Fitting a nanobody to a RelE family toxin

A protein surface that mixes hydrocarbon with charge poses a double problem: a binder must cover the greasy parts without stripping water from polar groups that it cannot pair. The site here, on a type II toxin-antitoxin system RelE family toxin from Nostocales, is such a surface, with isoleucines and a phenylalanine lying among acidic and polar residues across helix, strand and loop.

The target sequence is: MNEYQVIFSRSAQKEIDNLPTEVIGRISPKIEALAVEPRPNGCKKLSGQLSTWRIKVGDYRVIYKVNDDNRILEVVMVGPSKSSIQVG

The binder is a 120-residue nanobody, which starts as: QVQLQESGGGLVQAGGSLRLSCAASGSISSIIRMGWYRQAPGKQRELVAAIIYNSVPMYANSVKGRFTISRDNAANTVYLQMNSLKPEDTAVYYCNVLIATGGGGRDNYWGQGTQVTVSS

A model of the two together, with the target as the first chain:
């Protein structure tokens, strides 16, 4: 199976470092799964942006860019879906 | 306390390969990130590669396709295979581990650094 290579932008690297431990534990496997299937069920393509996608993990989102030709997936943002106090 | 032991640096010609290792010992609770950063003279320390929460490898764009990070979970050891080395990879490579502590705190540990020099 041809997996994608996952890279992280500098801002995403910093965001990962600051996530609560429980959140890292939920998000990390989802990012690893993107290397095998970059467009899983529940992902959304962000309008107005080239090859940019989003998945949600609890109250957090992962925004990433996909280059299918080179099989590269770049995580560009990891953070709360919004600053609201809404709960699921 | 956590102690880090690095090995594997040295002098290599461009196009060559090196393999770094870093073993963590001591009071290791929950590892958030373990891997390597590097610093060339006059430049800021930058990420090279790390493994996040024992699952996701993370690479800097500058090393994609050339470097591979792996982990031996039983030994708390990470390895960095560096292939197709370029003079631009010359730097001191530092092992780094970020550990979650009780109460939401974080402890950041650095190795002593190992010199990698790539000659043309």
């Amino acid at each position: 199976m041809n997996e994608y290579q996952v890279i992280f932008s500098r801002s995403a690297q910093k965001e990962i470092d600051n996530l609560p431990t429980e959140v890292i534990g939920r998000i990390s496997p989802k990012i690893e799964a993107l290397a095998v299937e970059p467009r899983p069920n529940g992902c959304k393509k962000l309008s107005g942006q080239l090859s940019t996608w989003r998945i949600k993990v609890g109250d957090y989102r992962v925004i990433y860019k996909v280059n299918d030709d080179n099989r590269i997936l770049e995580v560009v943002m990891v953070g709360p879906s919004k600053s609201s106090i809404q709960v699921g | 306390q956590v102690q880090l032991q690095e090995s594997g640096g040295g002098l290599v010609q461009a196009g060559g390969s090196l393999r770094l290792s870093c073993a963590a010992s001591g009071s290791i609770s929950s590892i958030i990130r373990m891997g390597w950063y590097r610093q060339a003279p006059g430049k800021q320390r930058e990420l090279v590669a790390a493994i996040i929460y024992n699952s996701v490898p993370m690479y800097a764009n500058s090393v994609k396709g050339r470097f591979t990070i792996s982990r031996d979970n039983a030994a708390n050891t990470v390895y960095l295979q560096m292939n197709s080395l370029k003079p631009e990879d010359t730097a001191v490579y530092y092992c780094n581990v970020l550990i979650a502590t009780g109460g939401g705190g974080r402890d950041n540990y650095w190795g002593q650094g190992t010199q990698v020099t790539v000659s043309s």

All structures and binding effects described here are computed, not measured. Residues are numbered sequentially along each chain, not by an antibody scheme. Each variant is made from, and compared with, the best design so far, called the reference. The first reference is the starting design, which cannot be placed reliably on the target.

The first variant puts phenylalanine in place of the binder's Tyr53, a residue of the CDR2 loop whose contacts are unknown. Given this edit, the binder is predicted to bind the target worse. The variant has no dependable placement either, so no contact explains the cost of removing the hydroxyl.

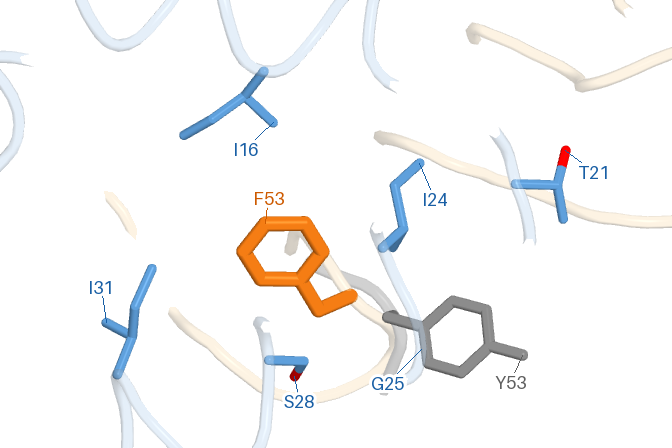
Phenylalanine (orange) in place of Tyr53 (gray), with target residues in blue, including Ile24, Gly25 and Ser28. In every panel, a dashed line is a polar contact in that particular model; the text follows the consensus of the predictions, so the two can differ.

Glutamine in place of Met58, also in CDR2 and without known partners, exchanges a thioether for a polar amide. With this edit, the modelled binder appears to bind less tightly. Its position remains uncertain, and a preference for a nonpolar side chain here is only a guess.

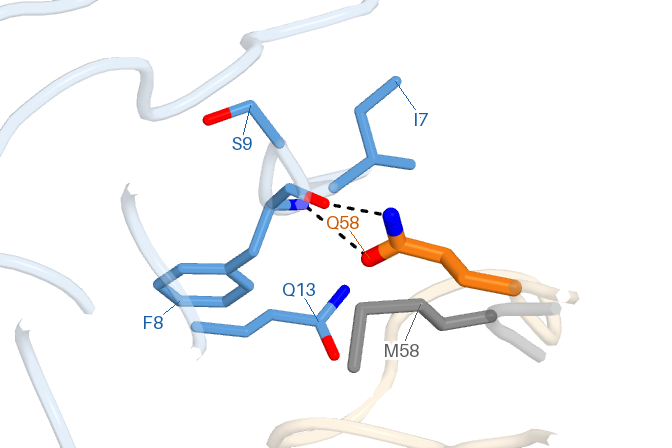
Glutamine in place of Met58, with the old binder laid onto the new pose near target Ile7, Phe8 and Gln13.

In CDR3, threonine in place of Arg106 shortens the side chain and removes a positive charge whose surroundings are undefined. Taken alone, this variant is expected to bind less tightly than the reference. Reach or charge may matter, but without a trustworthy complex the two cannot be separated.

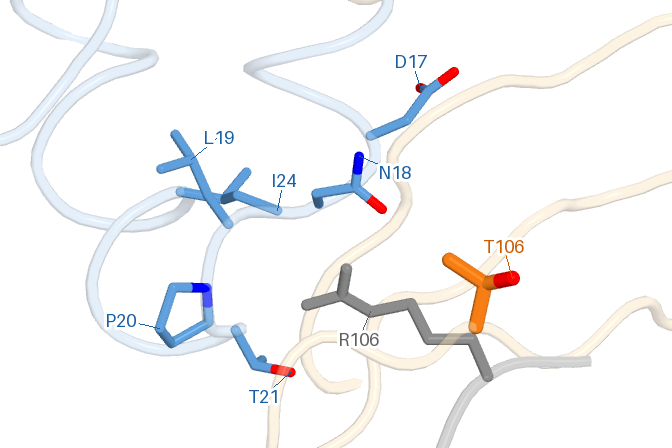
Threonine in place of Arg106, with target Asp17, Leu19 and Thr21.

Glycine in place of Tyr53 removes the whole side chain, still without assigned contacts, and frees the CDR2 backbone. The variant is dropped, as it is predicted to bind worse. No clear arrangement emerges; lost bulk and a looser loop are both possible causes.

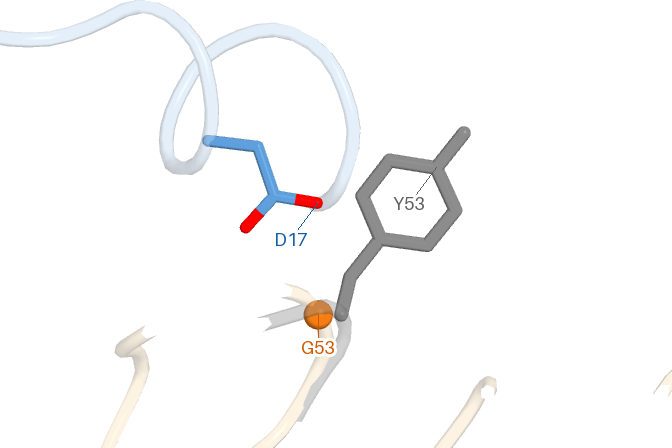
Glycine in place of Tyr53, with the old binder laid onto the new pose near target Asp17.

Serine in place of Val56 puts a small polar group at another CDR2 position with unknown partners. If the binder is given this serine, it is expected to bind worse. The complex stays unresolved, though the result suggests that valine's hydrocarbon is of some use.

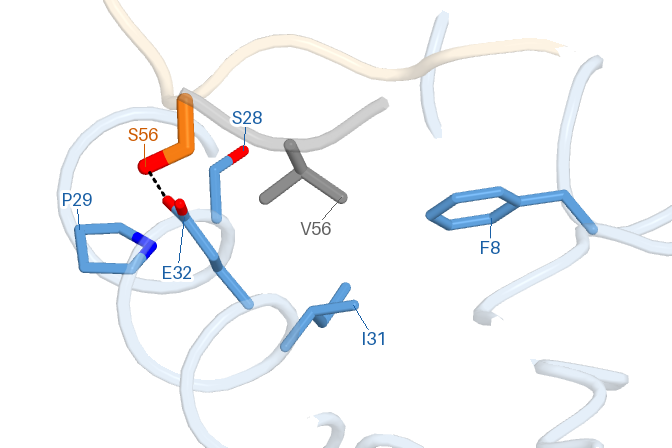
Serine in place of Val56, with target Phe8, Ser28, Ile31 and Glu32.

Leucine in place of the same Val56 lengthens the side chain and moves its branch outward. With leucine, the binder is predicted to bind far more tightly, and this variant becomes the reference. The complex is now well defined, with Leu56 resting against the target's Phe8, Ser28, Ile31 and Glu32. Leucine probably reaches nonpolar surface between strand and helix that valine and serine cover poorly.

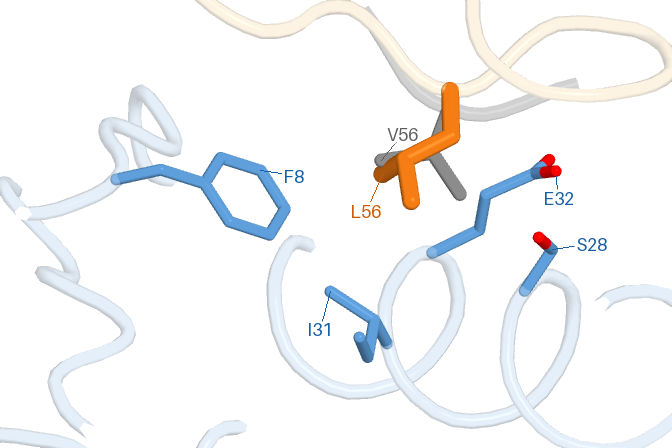
Leucine in place of Val56, with target Phe8, Ser28, Ile31 and Glu32.

Leucine in place of Met58 alters a CDR2 residue that lies against the target's Phe8 and Gln13. On its own, this edit is computed to weaken binding relative to the reference. Leucine keeps the same neighbours, and the binder's Leu56 even gains a backbone hydrogen bond to target Glu32. The contacts do not explain the loss, although unbranched methionine may simply fit more comfortably.

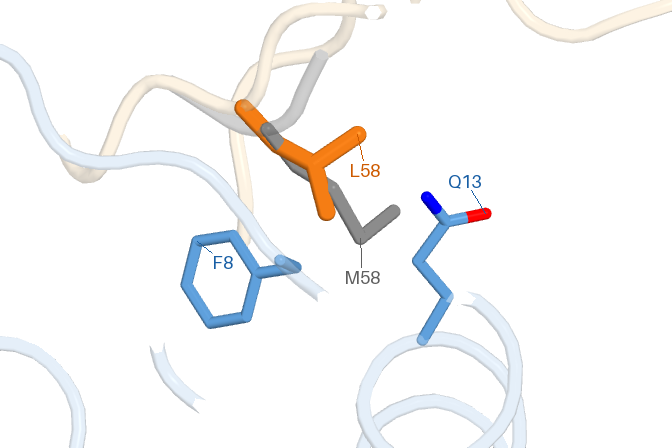
Leucine in place of Met58, with target Phe8 and Gln13.

In CDR1, valine in place of the binder's Ile32 trims a carbon from a side chain touching the target's Ile24. The prediction is no real gain and no real loss, so the reference stands. Valine still meets Ile24, which suggests that the extra carbon contributes little.

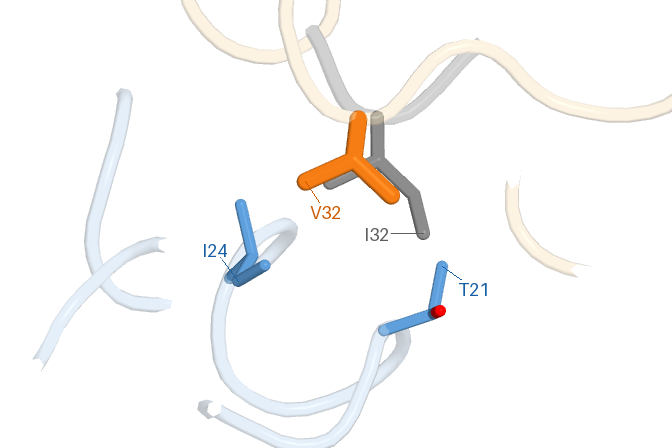
Valine in place of Ile32, with target Thr21 and Ile24.

Asparagine in place of Leu56 sets an amide where the binder meets target Phe8, Ser28, Ile31 and Glu32. Given asparagine, the binder is predicted to bind far worse, and it no longer has a reliable position on the target. The two side chains are similar in shape, so size alone seems insufficient. Together with serine and valine, this points to a need for both reach and nonpolar character.

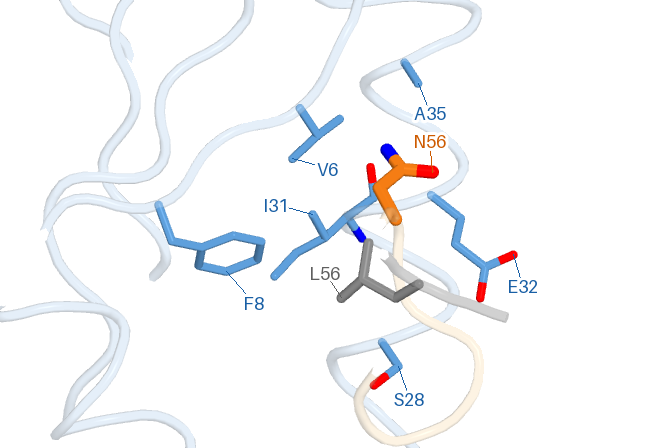
Asparagine in place of Leu56, laid onto the earlier pose near target Phe8, Ser28, Ile31 and Glu32.

Methionine in place of Tyr53 substitutes a flexible chain for a ring that lies over the target's Ile24 and Gly25. With methionine, the modelled binder appears to bind far more tightly, and the edit joins Leu56 in the reference. Met53 covers the same residues and extends to target Ser28. Glycine leaves a shallow spot on a helix, and methionine may follow that contour better than a rigid ring does.

The interface also shifts elsewhere. The binder's Ile32 meets target Thr21, while its Tyr59 touches target Ile7 and forms a backbone-to-backbone hydrogen bond with target Phe8. Contact is lost between binder Ile52 and target Ile16, and between binder Leu56 and target Phe8. Some of the benefit may therefore come from a reseating of the nanobody.

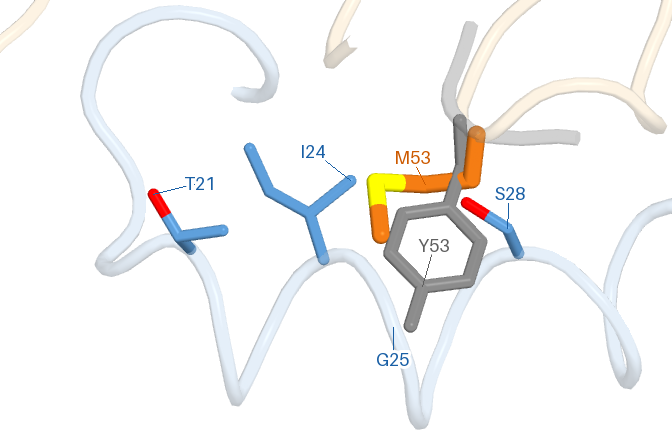
Methionine in place of Tyr53, with target Thr21, Ile24, Gly25 and Ser28.

Tyrosine in place of Arg106 changes a CDR3 residue that hydrogen bonds to the target's Thr21 and to the backbone of its Asp17 and Leu19. Taken alone, this variant is expected to bind far less tightly than the reference, and its placement becomes uncertain. Arginine's guanidinium can donate hydrogen bonds in several directions, an arrangement that a phenol probably cannot reproduce.

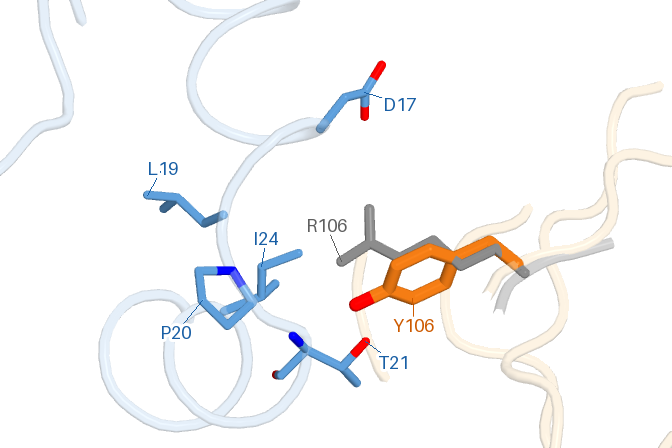
Tyrosine in place of Arg106, laid onto the earlier pose near target Asp17, Leu19 and Thr21.

Lysine in place of Arg33, in CDR1, changes the cation in a salt bridge with the target's Asp17. Predicted binding is about the same, and arginine stays. Lysine forms the bridge too, so a positive charge on a long side chain seems to matter more than the group that carries it.

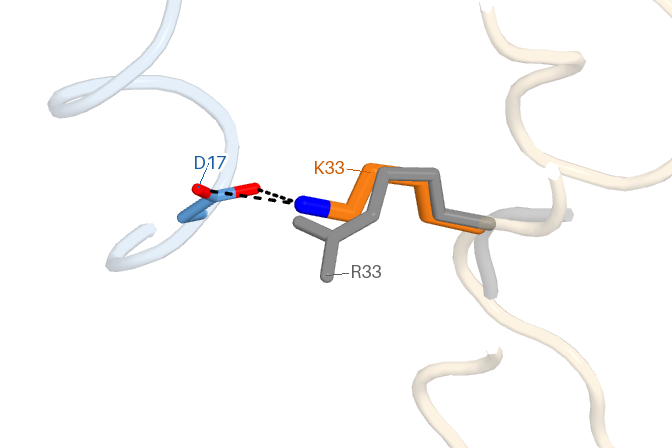
Lysine in place of Arg33, with target Asp17.

Asparagine in place of Arg106 offers a short, neutral hydrogen bond donor to arginine's partners, target Asp17, Leu19 and Thr21. If the binder is given this edit, it is expected to bind far worse. No dependable complex remains. The ability to donate is apparently not enough without arginine's length, charge or geometry.

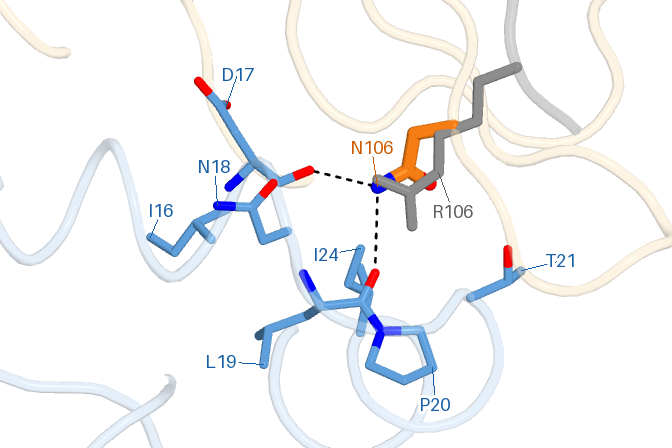
Asparagine in place of Arg106, with target Asp17, Leu19 and Thr21.

Aspartate in place of Ser55 adds a charge at a CDR2 position that hydrogen bonds to the target's Glu32. With aspartate, the binder is computed to bind less tightly. The new carboxylate sits close to that of Glu32, so the edit probably trades a favorable bond for repulsion.

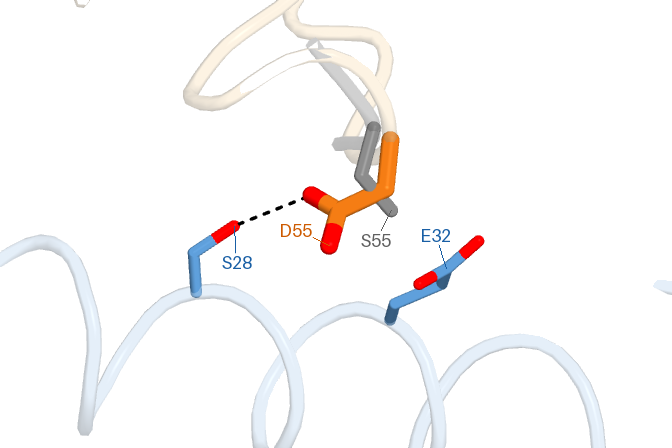
Aspartate in place of Ser55, with target Ser28 and Glu32.

Lysine in place of Pro57 changes a CDR2 residue that only grazes the target's Val6 and Phe8. By itself, this edit is predicted to tighten binding, and it is carried forward with Met53 and Leu56. Lys57 merely brushes Val6 and forms no salt bridge with the target, so the contacts do not account for the gain. Release of proline's backbone constraint is one possibility.

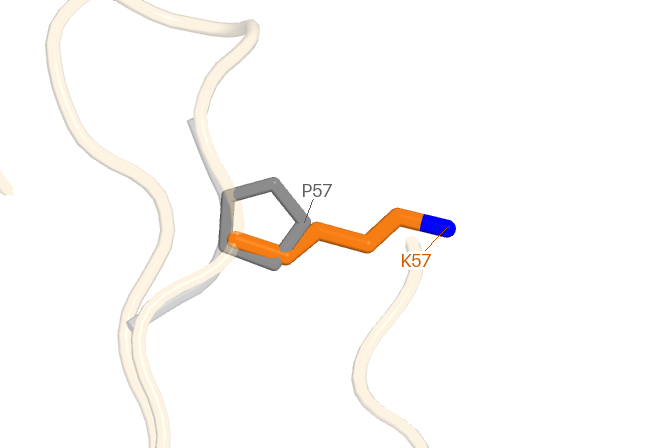
Lysine in place of Pro57, with no target residue close enough to be drawn.

Aspartate in place of Met53 brings a short, charged side chain to the patch formed by target Ile24, Gly25 and Ser28. The variant is dropped, with far worse predicted binding. Only the contact with Ser28 survives. Aspartate likely leaves the nonpolar surface uncovered while paying to shed some of its own water.

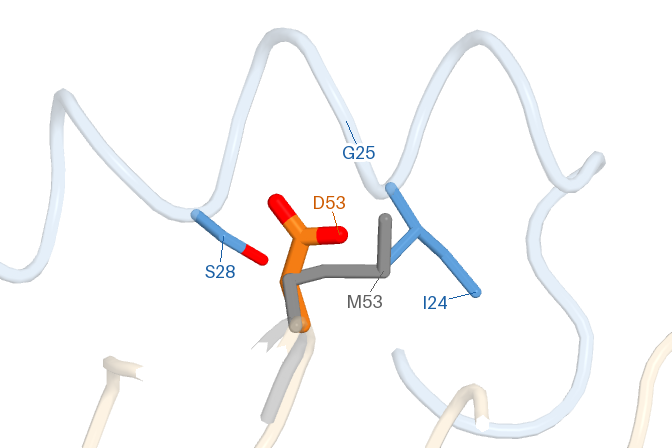
Aspartate in place of Met53, with target Ile24, Gly25 and Ser28.

Isoleucine in place of Arg33 substitutes hydrocarbon for the charge paired with the target's Asp17. Given isoleucine, the binder is predicted to bind far worse. The salt bridge is gone, and Ile33 makes only glancing contact with target Ile16 and Asp17. Elsewhere, binder Ile32 gains contact with target Ile24, while binder Lys64 parts from target Ile7. Since lysine is tolerated at position 33, the missing charge pair is the likely cause.

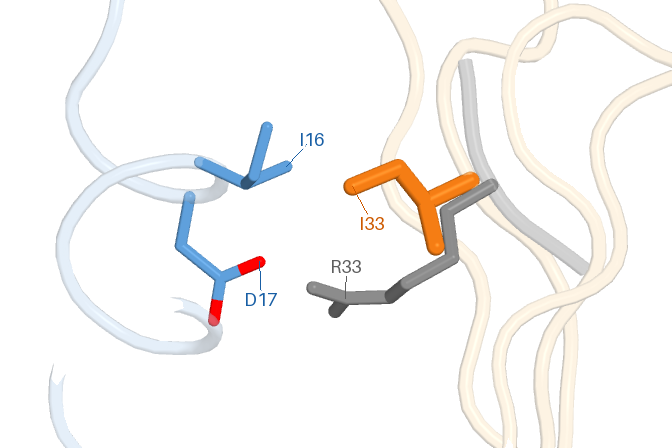
Isoleucine in place of Arg33, with target Ile16 and Asp17.

Glutamate in place of Arg106 reverses the charge facing the target's Thr21 and the backbone of its Asp17 and Leu19. With glutamate, the modelled binder appears to bind far less tightly and cannot be placed with confidence. A carboxylate has no hydrogen to offer backbone carbonyls and may be repelled by Asp17. Threonine, tyrosine and asparagine also fare worse, which suggests that this site favors arginine's particular combination of reach, charge and donors.

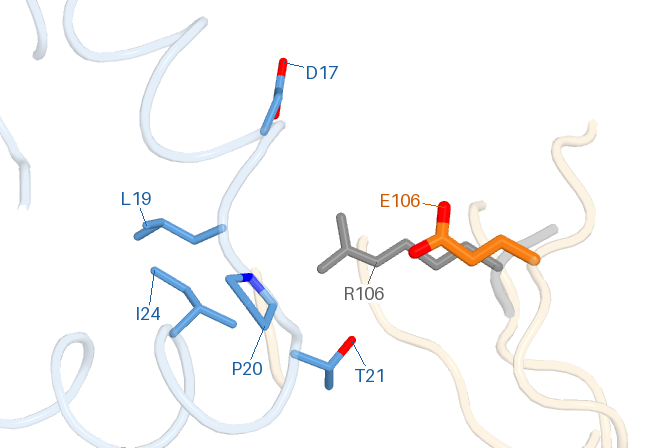
Glutamate in place of Arg106, with target Asp17, Leu19 and Thr21.

Asparagine in place of Ser30 enlarges a CDR1 residue that has no lasting contact with the target. The variant brings no clear gain or loss in predicted binding, and serine is retained. Asparagine finds no steady partner either, which probably explains the indifference.

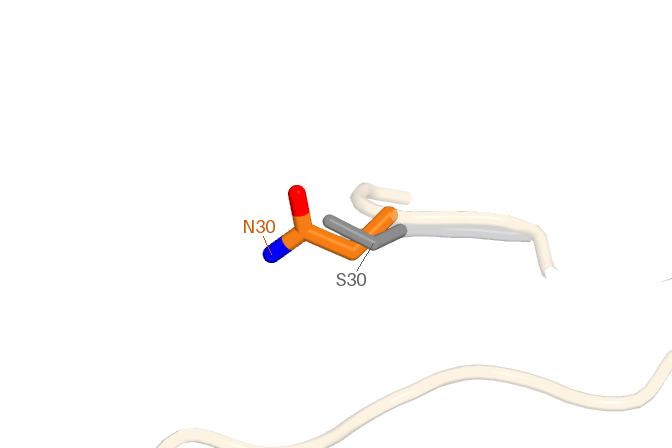
Asparagine in place of Ser30, with no target residue close enough to be drawn.

The best design overall carries methionine in place of Tyr53, leucine in place of Val56 and lysine in place of Pro57, all in CDR2. It is predicted to bind far better than the starting design, through a confidently modelled interface.

Its sequence is: QVQLQESGGGLVQAGGSLRLSCAASGSISSIIRMGWYRQAPGKQRELVAAIIMNSLKMYANSVKGRFTISRDNAANTVYLQMNSLKPEDTAVYYCNVLIATGGGGRDNYWGQGTQVTVSS

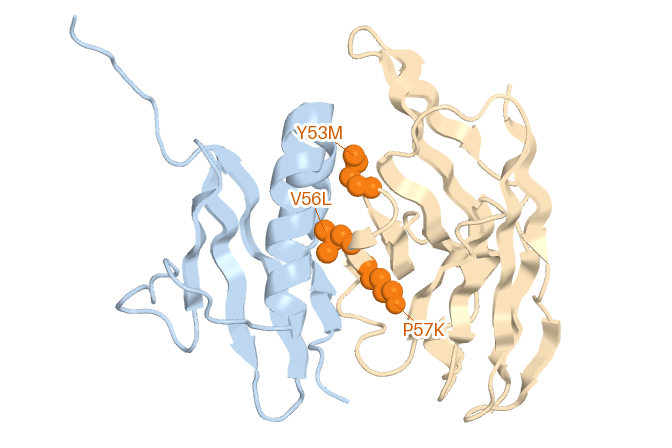
The whole final complex, with the target pale blue, the binder pale orange and the side chains that differ from the start as orange spheres.

For this target, the predictions favor aliphatic side chains of adequate reach against the helical surface: methionine at binder position 53 over target Ile24, Gly25 and Ser28, and leucine at 56 against target Ser28, Ile31 and Glu32. Methionine is also preferred at 58, beside target Phe8. The binder's Ile32 touches target Thr21, though valine serves about as well in an earlier reference. Lysine outperforms proline at 57 for reasons that remain unclear.

Polar contacts surround this patch. The predictions favor arginine at binder position 106 for target Thr21 and the backbone of Asp17 and Leu19, arginine or lysine at 33 for target Asp17, and serine over aspartate at 55 for target Glu32. Along the target's strand, the binder's Tyr59 pairs backbone to backbone with Val6 and Phe8. The framework contributes as well, with Leu47 against target Gln13, Asn61 and Lys64 against target Ile7, and Gly65 and Phe67 making backbone hydrogen bonds to target Gln5, although no variant tests these positions or Tyr59.

The changes to avoid in the binder, on these predictions, are an aromatic ring, glycine or aspartate at 53, a short or polar side chain at 56, loss of the positive charge at 33, replacement of Arg106, and a carboxylate set beside the target's own acidic residues.